Biochemist: Which surface of the target does this nanobody cover? The target is a Bacteroidota protein of the polyketide cyclase / dehydrase and lipid transport family.

Target sequence: MKPINNSAPVKAEKSIIINSDIDKVWQILTDIDNWSNWNSDISKSKINGEIRKAQTFDWKTGGTKLHSEIHTYNPKNKFGWTGKVLGVYAIHNWNLTETENGTTVLVAESMEGFLAKLFRKSFQKTLENGMTNWLELMKKECEK

Starting nanobody: EVQLVESGGGLVQAGGSLRLSCVASGIKNGLPLMAWYRQPPGNERDWVATINGDDAKGADSVKGRFTVSRDNAKNTLYLQMNSLEPEDTATYYCWDFFEDIWGQGTLVTVSS

Predicted structure:
């Protein structure tokens, strides 16, 4: 799995426990075309073929238009992608772990590049808030 | 669809001033992070200045001479260029981070 850049000016890691089995959590996480139906921060999302390593998807989150490439697709365990726009390169990683009564979801992201350095504080705040919201909305969707 | 249109370029003598405008249309949520870049003839596109919310930053080569600002009511990004030098001759481009789009550019020519 491609690790996040621990030297990046912007980075975060957060986790949540979801009271749902790992099969359902994995389906909700990886059904990219359906993200915009349950995550209010995502206005558009479209995978450009079958989900697999090296497959790309295009999406819009927090007003930002992104083109991303999947670097890891290990069913029910690890899912990760890279994304870039001018001035920002991001590595976004998900890890799922089965627990006695549900699933632990760990998300980690790093952002590097000219704009991430230039506006480190605001990008950091946006990343942390976005991660929290993504995890809470995923938990809500999975526990329906 | 978001579009960016620059204006205000032209011919000016060294030491003069110009104000460039970049009008954004088709916007739903504002454009809090926008930038000016410039491309001198025969050269690569260089960063000039970026505004993120109320936080403005610019390249060392234009510091103290150029000021980026924004009028949110008009969805317009400005670049105030003072004390212009022949080296400032370039096509100036407006860029939006969120849509990753560019305007078509406005030419600034500074004569000696």
């Amino acid at each position: 799995m491609k690790p996040i850049n621990n030297s990046a000016p912007v980075k975060a890691e957060k986790s949540i426990i979801i009271n749902s089995d790992i099969d359902k959590v994995w389906q909700i996480l990886t059904d990219i075309d359906n993200w915009s139906n349950w995550n209010s921060d995502i206005s558009k999302s479209k995978i450009n073929g079958e989900i697999r390593k090296a497959q790309t998807f295009d999406w819009k989150t927090g007003g930002t238009k992104l083109h991303s490439e999947i670097h890891t697709y290990n069913p029910k365990n690890k899912f990760g992608w890279t994304g870039k726009v001018l001035g920002v390169y991001a590595i976004h990683n998900w890890n799922l772990t089965e627990t006695e009564n549900g699933t632990t979801v760990l998300v980690a992201e790093s952002m590097e590049g000219f704009l991430a350095k230039l506006f480190r504080k605001s990008f950091q705040k946006t990343l942390e808030n976005g991660m929290t919201n993504w995890l809470e909305l995923m938990k809500k969707e999975c526990e329906k | 669809e978001v579009q960016l249109v620059e204006s205000g370029g032209g011919l000016v003598q060294a030491g003069g001033s110009l104000r460039l405008s970049c009008v954004a249309s088709g916007i739903k949520n504002g454009l809090p992070l926008m930038a000016w870049y410039r491309q001198p003839p025969g050269n690569e596109r260089d960063w000039v200045a970026t505004i993120n919310g109320d936080d403005a930053k610019g390249a060392d080569s234009v510091k103290g001479r150029f000021t980026v600002s924004r009028d949110n009511a008009k969805n317009t990004l400005y670049l105030q260029m003072n004390s212009l030098e022949p080296e400032d001759t370039a096509t100036y481009y407006c860029w939006d981070f969120f849509e990753d789009i560019w305007g078509q550019g406005t030419l600034v020519t500074v004569s000696s």

Structural biologist: It covers a hydrophobic, largely helical patch of Phe114, Leu115, Leu118, Phe119 and Phe123, along with Val85, Leu86, Val88 and a more polar stretch from Lys60 to Lys65. All structures and binding outcomes here are computed predictions, not measurements. Numbering is sequential along each chain, not by an antibody scheme.

Biochemist: True or false: mutating the nanobody with Leu33Ile, Thr50Lys and Lys57Glu would favor binding.

Structural biologist: False; predicted binding is far worse. Originally, Leu33 touches target Phe123, Thr50 meets Phe119, and Lys57 lies against Leu118 and Phe119. This candidate cannot be placed reliably, so a penalty for burying lysine is only a guess.

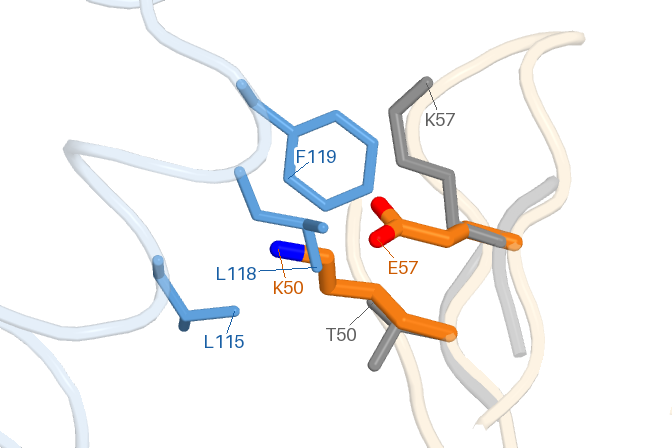
Thr50Lys and Lys57Glu overlaid on the earlier pose, with old side chains gray, new ones orange, and target Leu115, Leu118 and Phe119 blue. In every panel, a dashed line is a polar contact in that particular model; only those that persist from model to model count as bonds in the text.

Biochemist: Is binding preserved with Thr50Ile, Asn52Ile and Phe97Leu?

Structural biologist: No, it is predicted to fall sharply. Both isoleucines gain hydrophobic contacts, but Phe97 in CDR3 spans target Thr64, Val85, Val88, Leu115 and Phe123, whereas leucine reaches only Leu86. The binder's Phe98 also loses its backbone hydrogen bond to target Lys65. Removing the ring is a plausible cause, though not isolated.

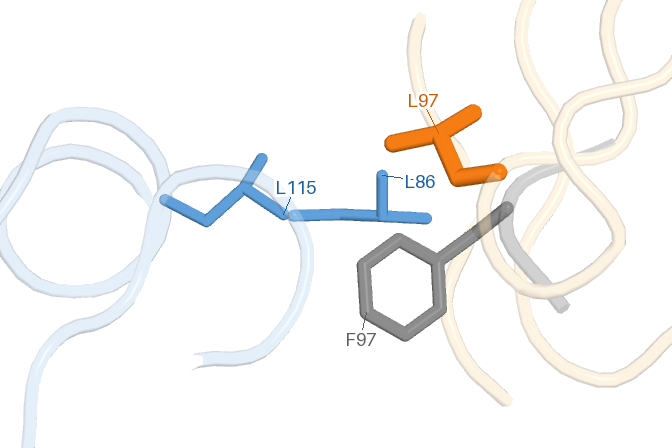
Phe97Leu near target Leu86 and Leu115, with the old binder overlaid on the new pose.

Biochemist: Does Asp100Gln enhance affinity?

Structural biologist: Yes, predicted affinity rises, making this the current lead. Aspartate in CDR3 only grazes target Leu86; glutamine hydrogen-bonds to that residue's backbone and rests against Val85. A longer, neutral side chain probably suits this nonpolar spot. The binder's Glu99 also gains a salt bridge to target Lys65.

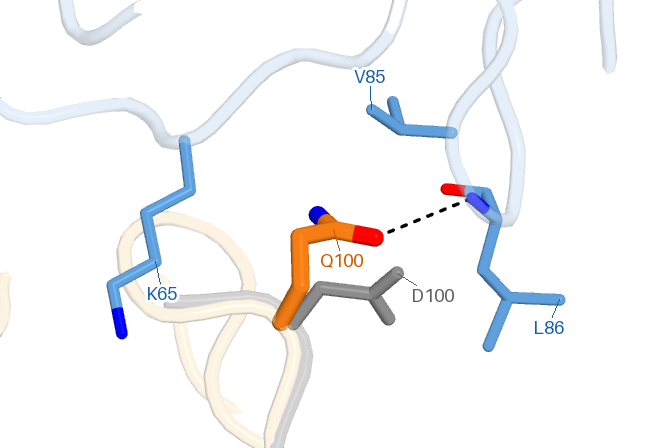
Asp100Gln with target Lys65, Val85 and Leu86.

Biochemist: Would Pro32Asn with Asn52Leu be preferred over the current lead?

Structural biologist: No, neither design is predicted to bind better. Position 32 in CDR1 makes no lasting contact either way. In CDR2, Leu52 keeps touching target Phe119 but gives up asparagine's hydrogen bond to Ser122. The salt bridge to target Lys65 also goes.

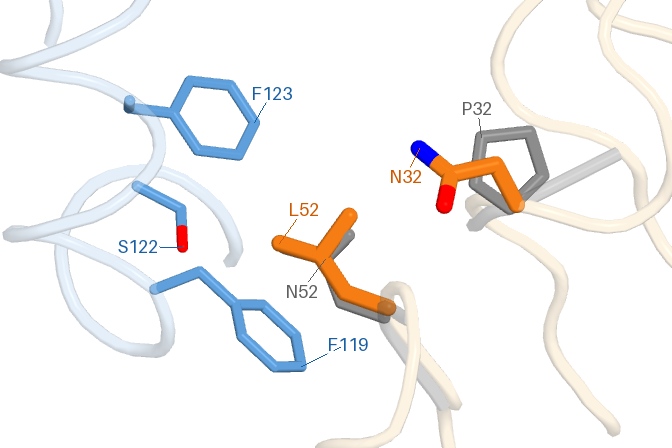
Asn52Leu and Pro32Asn with target Phe119, Ser122 and Phe123.

Biochemist: Should Asp55Glu bind worse than the current lead?

Structural biologist: No, it is expected to bind about equally. Either acid at this CDR2 position leans on target Phe119, and the extra length finds no new partner.

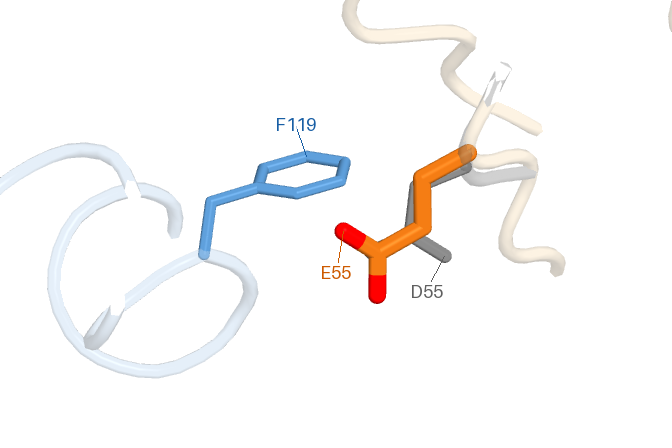
Asp55Glu beside target Phe119.

Biochemist: True or false: Asn52Leu with Glu99Asp would favor binding.

Structural biologist: False; predicted binding is essentially unchanged. The shorter acid in CDR3 keeps the salt bridge to target Lys60 but not Lys65, and Leu52 again touches target Phe119 without bonding to Ser122. Both lost interactions seem dispensable.

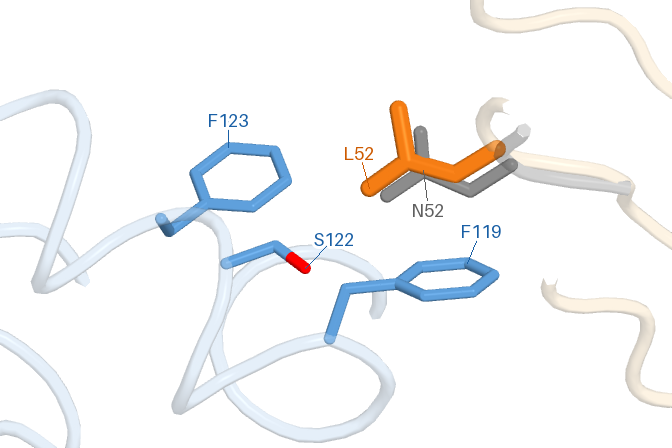
Asn52Leu with target Phe119, Ser122 and Phe123.

Biochemist: Does binding survive Leu33Ser, Asp55Asn and Phe98Val?

Structural biologist: It is greatly reduced in the prediction. In the current lead, Leu33 meets target Phe123, Asp55 meets Phe119, and Phe98 lies over Gly63 and Thr64. No dependable arrangement emerges for the candidate, so contacts cannot apportion blame.

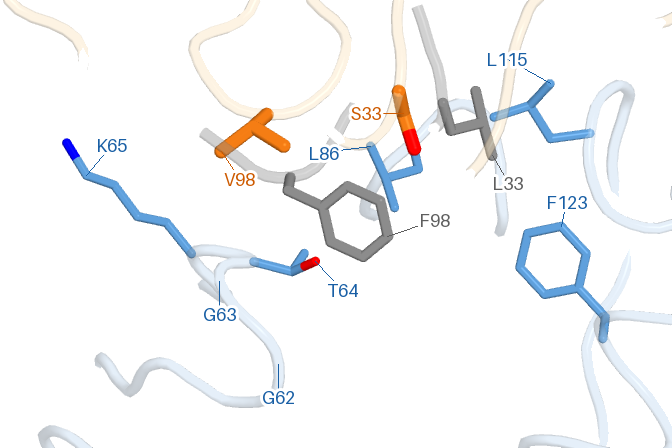
Phe98Val and Leu33Ser with target residues including Gly63, Thr64, Lys65 and Phe123.

Biochemist: Does Leu33Ser alone raise affinity?

Structural biologist: No, predicted affinity drops steeply. This CDR1 position loses its hold on target Phe123. The binder's Trp95 also parts from target Leu115, and its Phe97 from target Thr64 and Phe123. Leucine apparently supports a hydrophobic cluster that small, polar serine cannot.

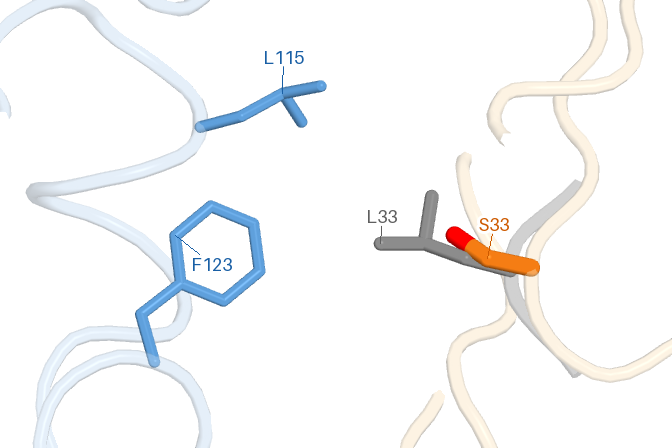
Leu33Ser with target Leu115 and Phe123.

Biochemist: Would a candidate with Asn52Gly, Lys57Glu and Phe97Trp be preferable for engaging the target?

Structural biologist: No, the current lead is predicted to bind far better. Its Asn52 and Lys57 both touch target Phe119, while its Phe97 sits between the target's strand and helix residues. Tryptophan might be too bulky there, but the candidate's placement is too uncertain to tell.

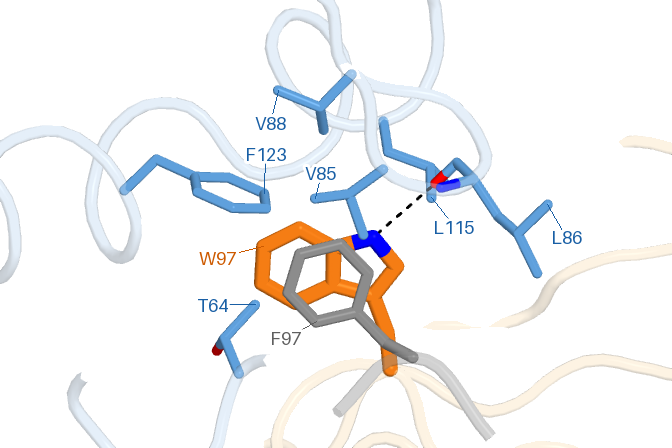
Phe97Trp with target Thr64, Val85, Leu86, Val88, Leu115 and Phe123.

Biochemist: Should Leu33Met bind worse than the current lead?

Structural biologist: No, the predictions are about level, so leucine stays. Methionine keeps target Phe123 and adds Leu115 and Phe119. Losses elsewhere may offset that: the binder's Trp95 leaves target Leu115, Phe97 leaves Thr64, and Gln100 loses its hydrogen bond.

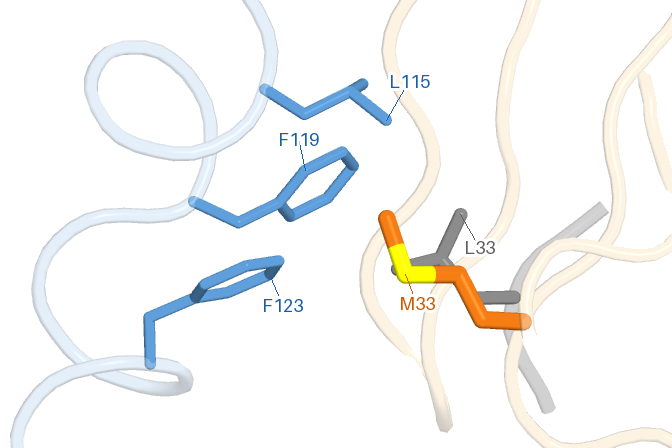
Leu33Met with target Leu115, Phe119 and Phe123.

Biochemist: True or false: Asn52Gly with Phe98Ile would favor binding.

Structural biologist: False; the pair is predicted to disfavor it strongly. Glycine removes the side chain that meets target Phe119 and Ser122, and branched isoleucine might disturb the backbone pairing with target Lys65. With no trustworthy model of this complex, both explanations remain conjecture.

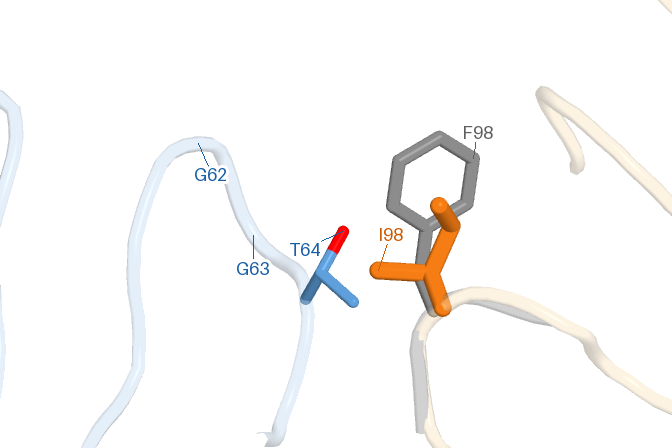
Phe98Ile overlaid on the earlier pose, with target Gly62, Gly63 and Thr64.

Biochemist: Is binding preserved with Asn29Ser and Phe98His?

Structural biologist: It is predicted to improve, and both mutations join the current lead. Position 29 has no stable contact before or after. His98 keeps the backbone bond to target Lys65 and exchanges phenylalanine's packing against Gly63 and Thr64 for a hydrogen bond to Thr64. A polar ring may suit this stretch better, though its effect is not isolated.

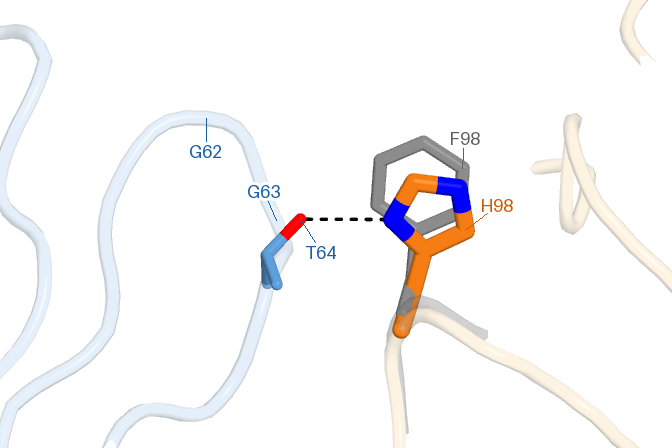
Phe98His with target Gly62, Gly63 and Thr64.

Biochemist: Does Lys28Asp with Asn52Leu enhance affinity?

Structural biologist: No, computed affinity is comparable. Position 28 in CDR1 holds no target residue with either charge, and Leu52 again retains target Phe119 while dropping the bond to Ser122.

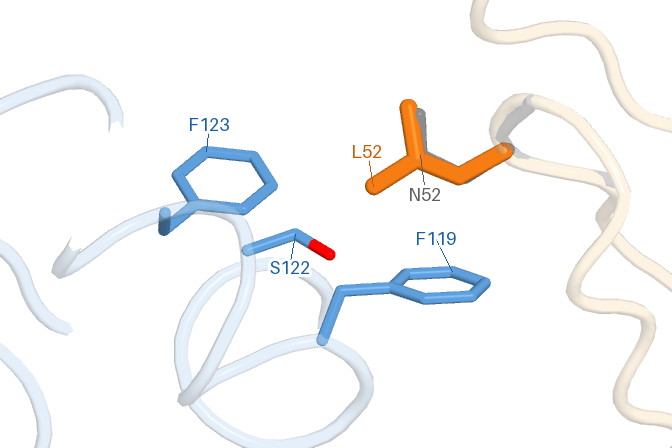
Asn52Leu beside target Phe119, Ser122 and Phe123.

Biochemist: Would Gly30Asn, Thr50Ile and Asn52Leu together be preferred over the current lead?

Structural biologist: Yes, this candidate is predicted to bind better, and all three mutations are kept. In CDR2, Ile50 adds target Leu115 to threonine's contact with Phe119. Leu52 stays on Phe119 without the Ser122 bond, and position 30 makes no persistent contact either way. Fuller hydrophobic coverage by Ile50 is a likely explanation, but no single mutation can be credited.

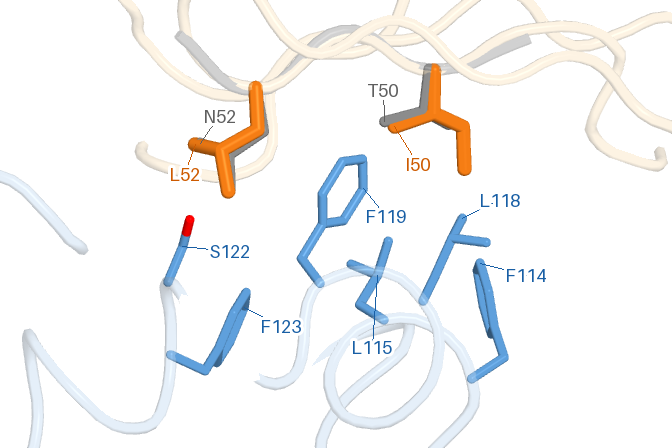
Thr50Ile and Asn52Leu with target residues including Leu115, Phe119 and Ser122.

Biochemist: Should Leu33Phe bind worse than the current lead?

Structural biologist: No, modelled binding is about the same, and leucine remains. It now touches target Leu115 and Phe123; phenylalanine adds Phe119, and the binder's His98 picks up target Gly63. However, the binder's Phe97 loses target Phe123, so the larger ring may merely redistribute the packing.

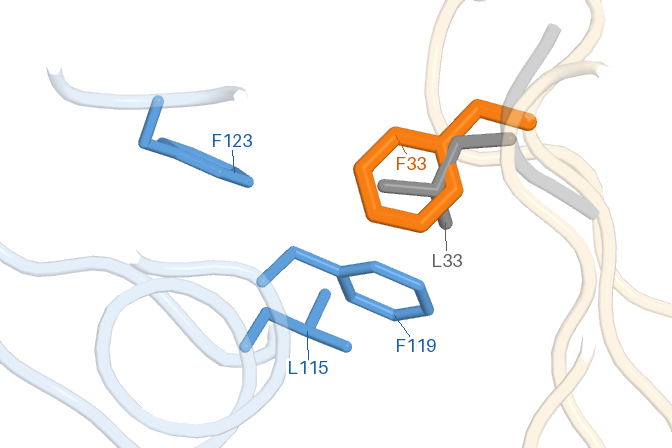
Leu33Phe with target Leu115, Phe119 and Phe123.

Biochemist: True or false: Asp55Tyr, Lys57Glu and Phe97Tyr would favor binding.

Structural biologist: False; predicted binding is much weaker. Tyr55 keeps target Phe119, but Glu57 loses it and only brushes Leu118, while Tyr97 loses target Val85. Although the binder's Leu33 gains target Phe119, its Trp47 leaves Leu118 and its Ile50 leaves Leu115. Glutamate may cover this patch less well than lysine's long hydrocarbon stem, or Tyr97's hydroxyl may fit poorly; their effects cannot be separated.

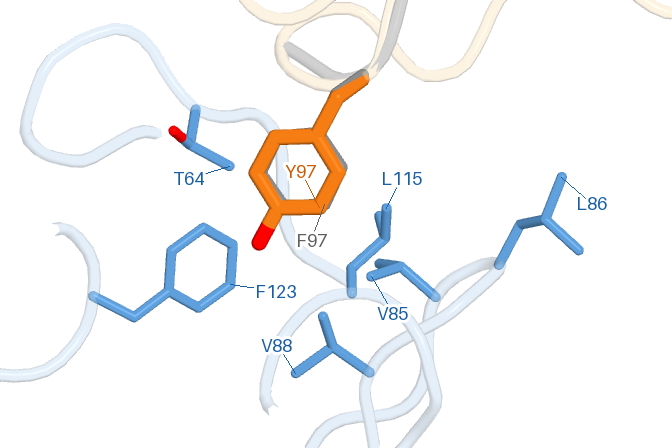
Phe97Tyr with target Thr64, Val85, Leu86, Val88, Leu115 and Phe123.

Biochemist: Which design is best overall?

Structural biologist: The one carrying Asn29Ser, Gly30Asn, Thr50Ile, Asn52Leu, Phe98His and Asp100Gln. It is predicted to bind far better than the starting nanobody, with a confidently modelled interface.

Final nanobody: EVQLVESGGGLVQAGGSLRLSCVASGIKSNLPLMAWYRQPPGNERDWVAIILGDDAKGADSVKGRFTVSRDNAKNTLYLQMNSLEPEDTATYYCWDFHEQIWGQGTLVTVSS

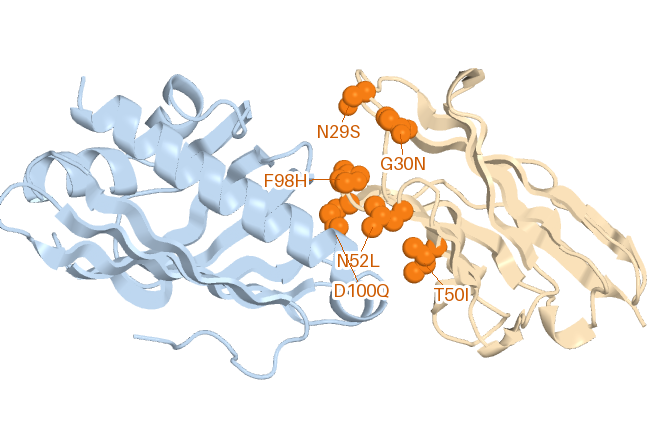
The whole final complex, with the target pale blue, the binder pale orange and side chains that differ from the start as orange spheres.

Biochemist: What does this target want from a binder?

Structural biologist: The predictions favor a hydrophobic center with polar bonds at its edge. On the binder, Phe97 bridges the target's strand and helix residues, supported by Trp95 and a sizable nonpolar residue at 33, whether leucine, methionine or phenylalanine. Ile50, Leu52, Lys57 and an acid at 55 gather around target Phe119. Framework Trp47 covers target Phe114 and Leu118, and Trp102 covers Leu86, though none of these tryptophans is varied.

At the edge, they favor His98 bonding to target Thr64 and the Lys65 backbone, either acid at 99 facing target Lys60, and neutral Gln100 reaching the backbone of target Leu86. They disfavor serine at 33 most clearly. Every candidate that replaces Phe97, or carries Lys50, Gly52, Glu57, Val98 or Ile98, also fares far worse, although those mutations always come with others.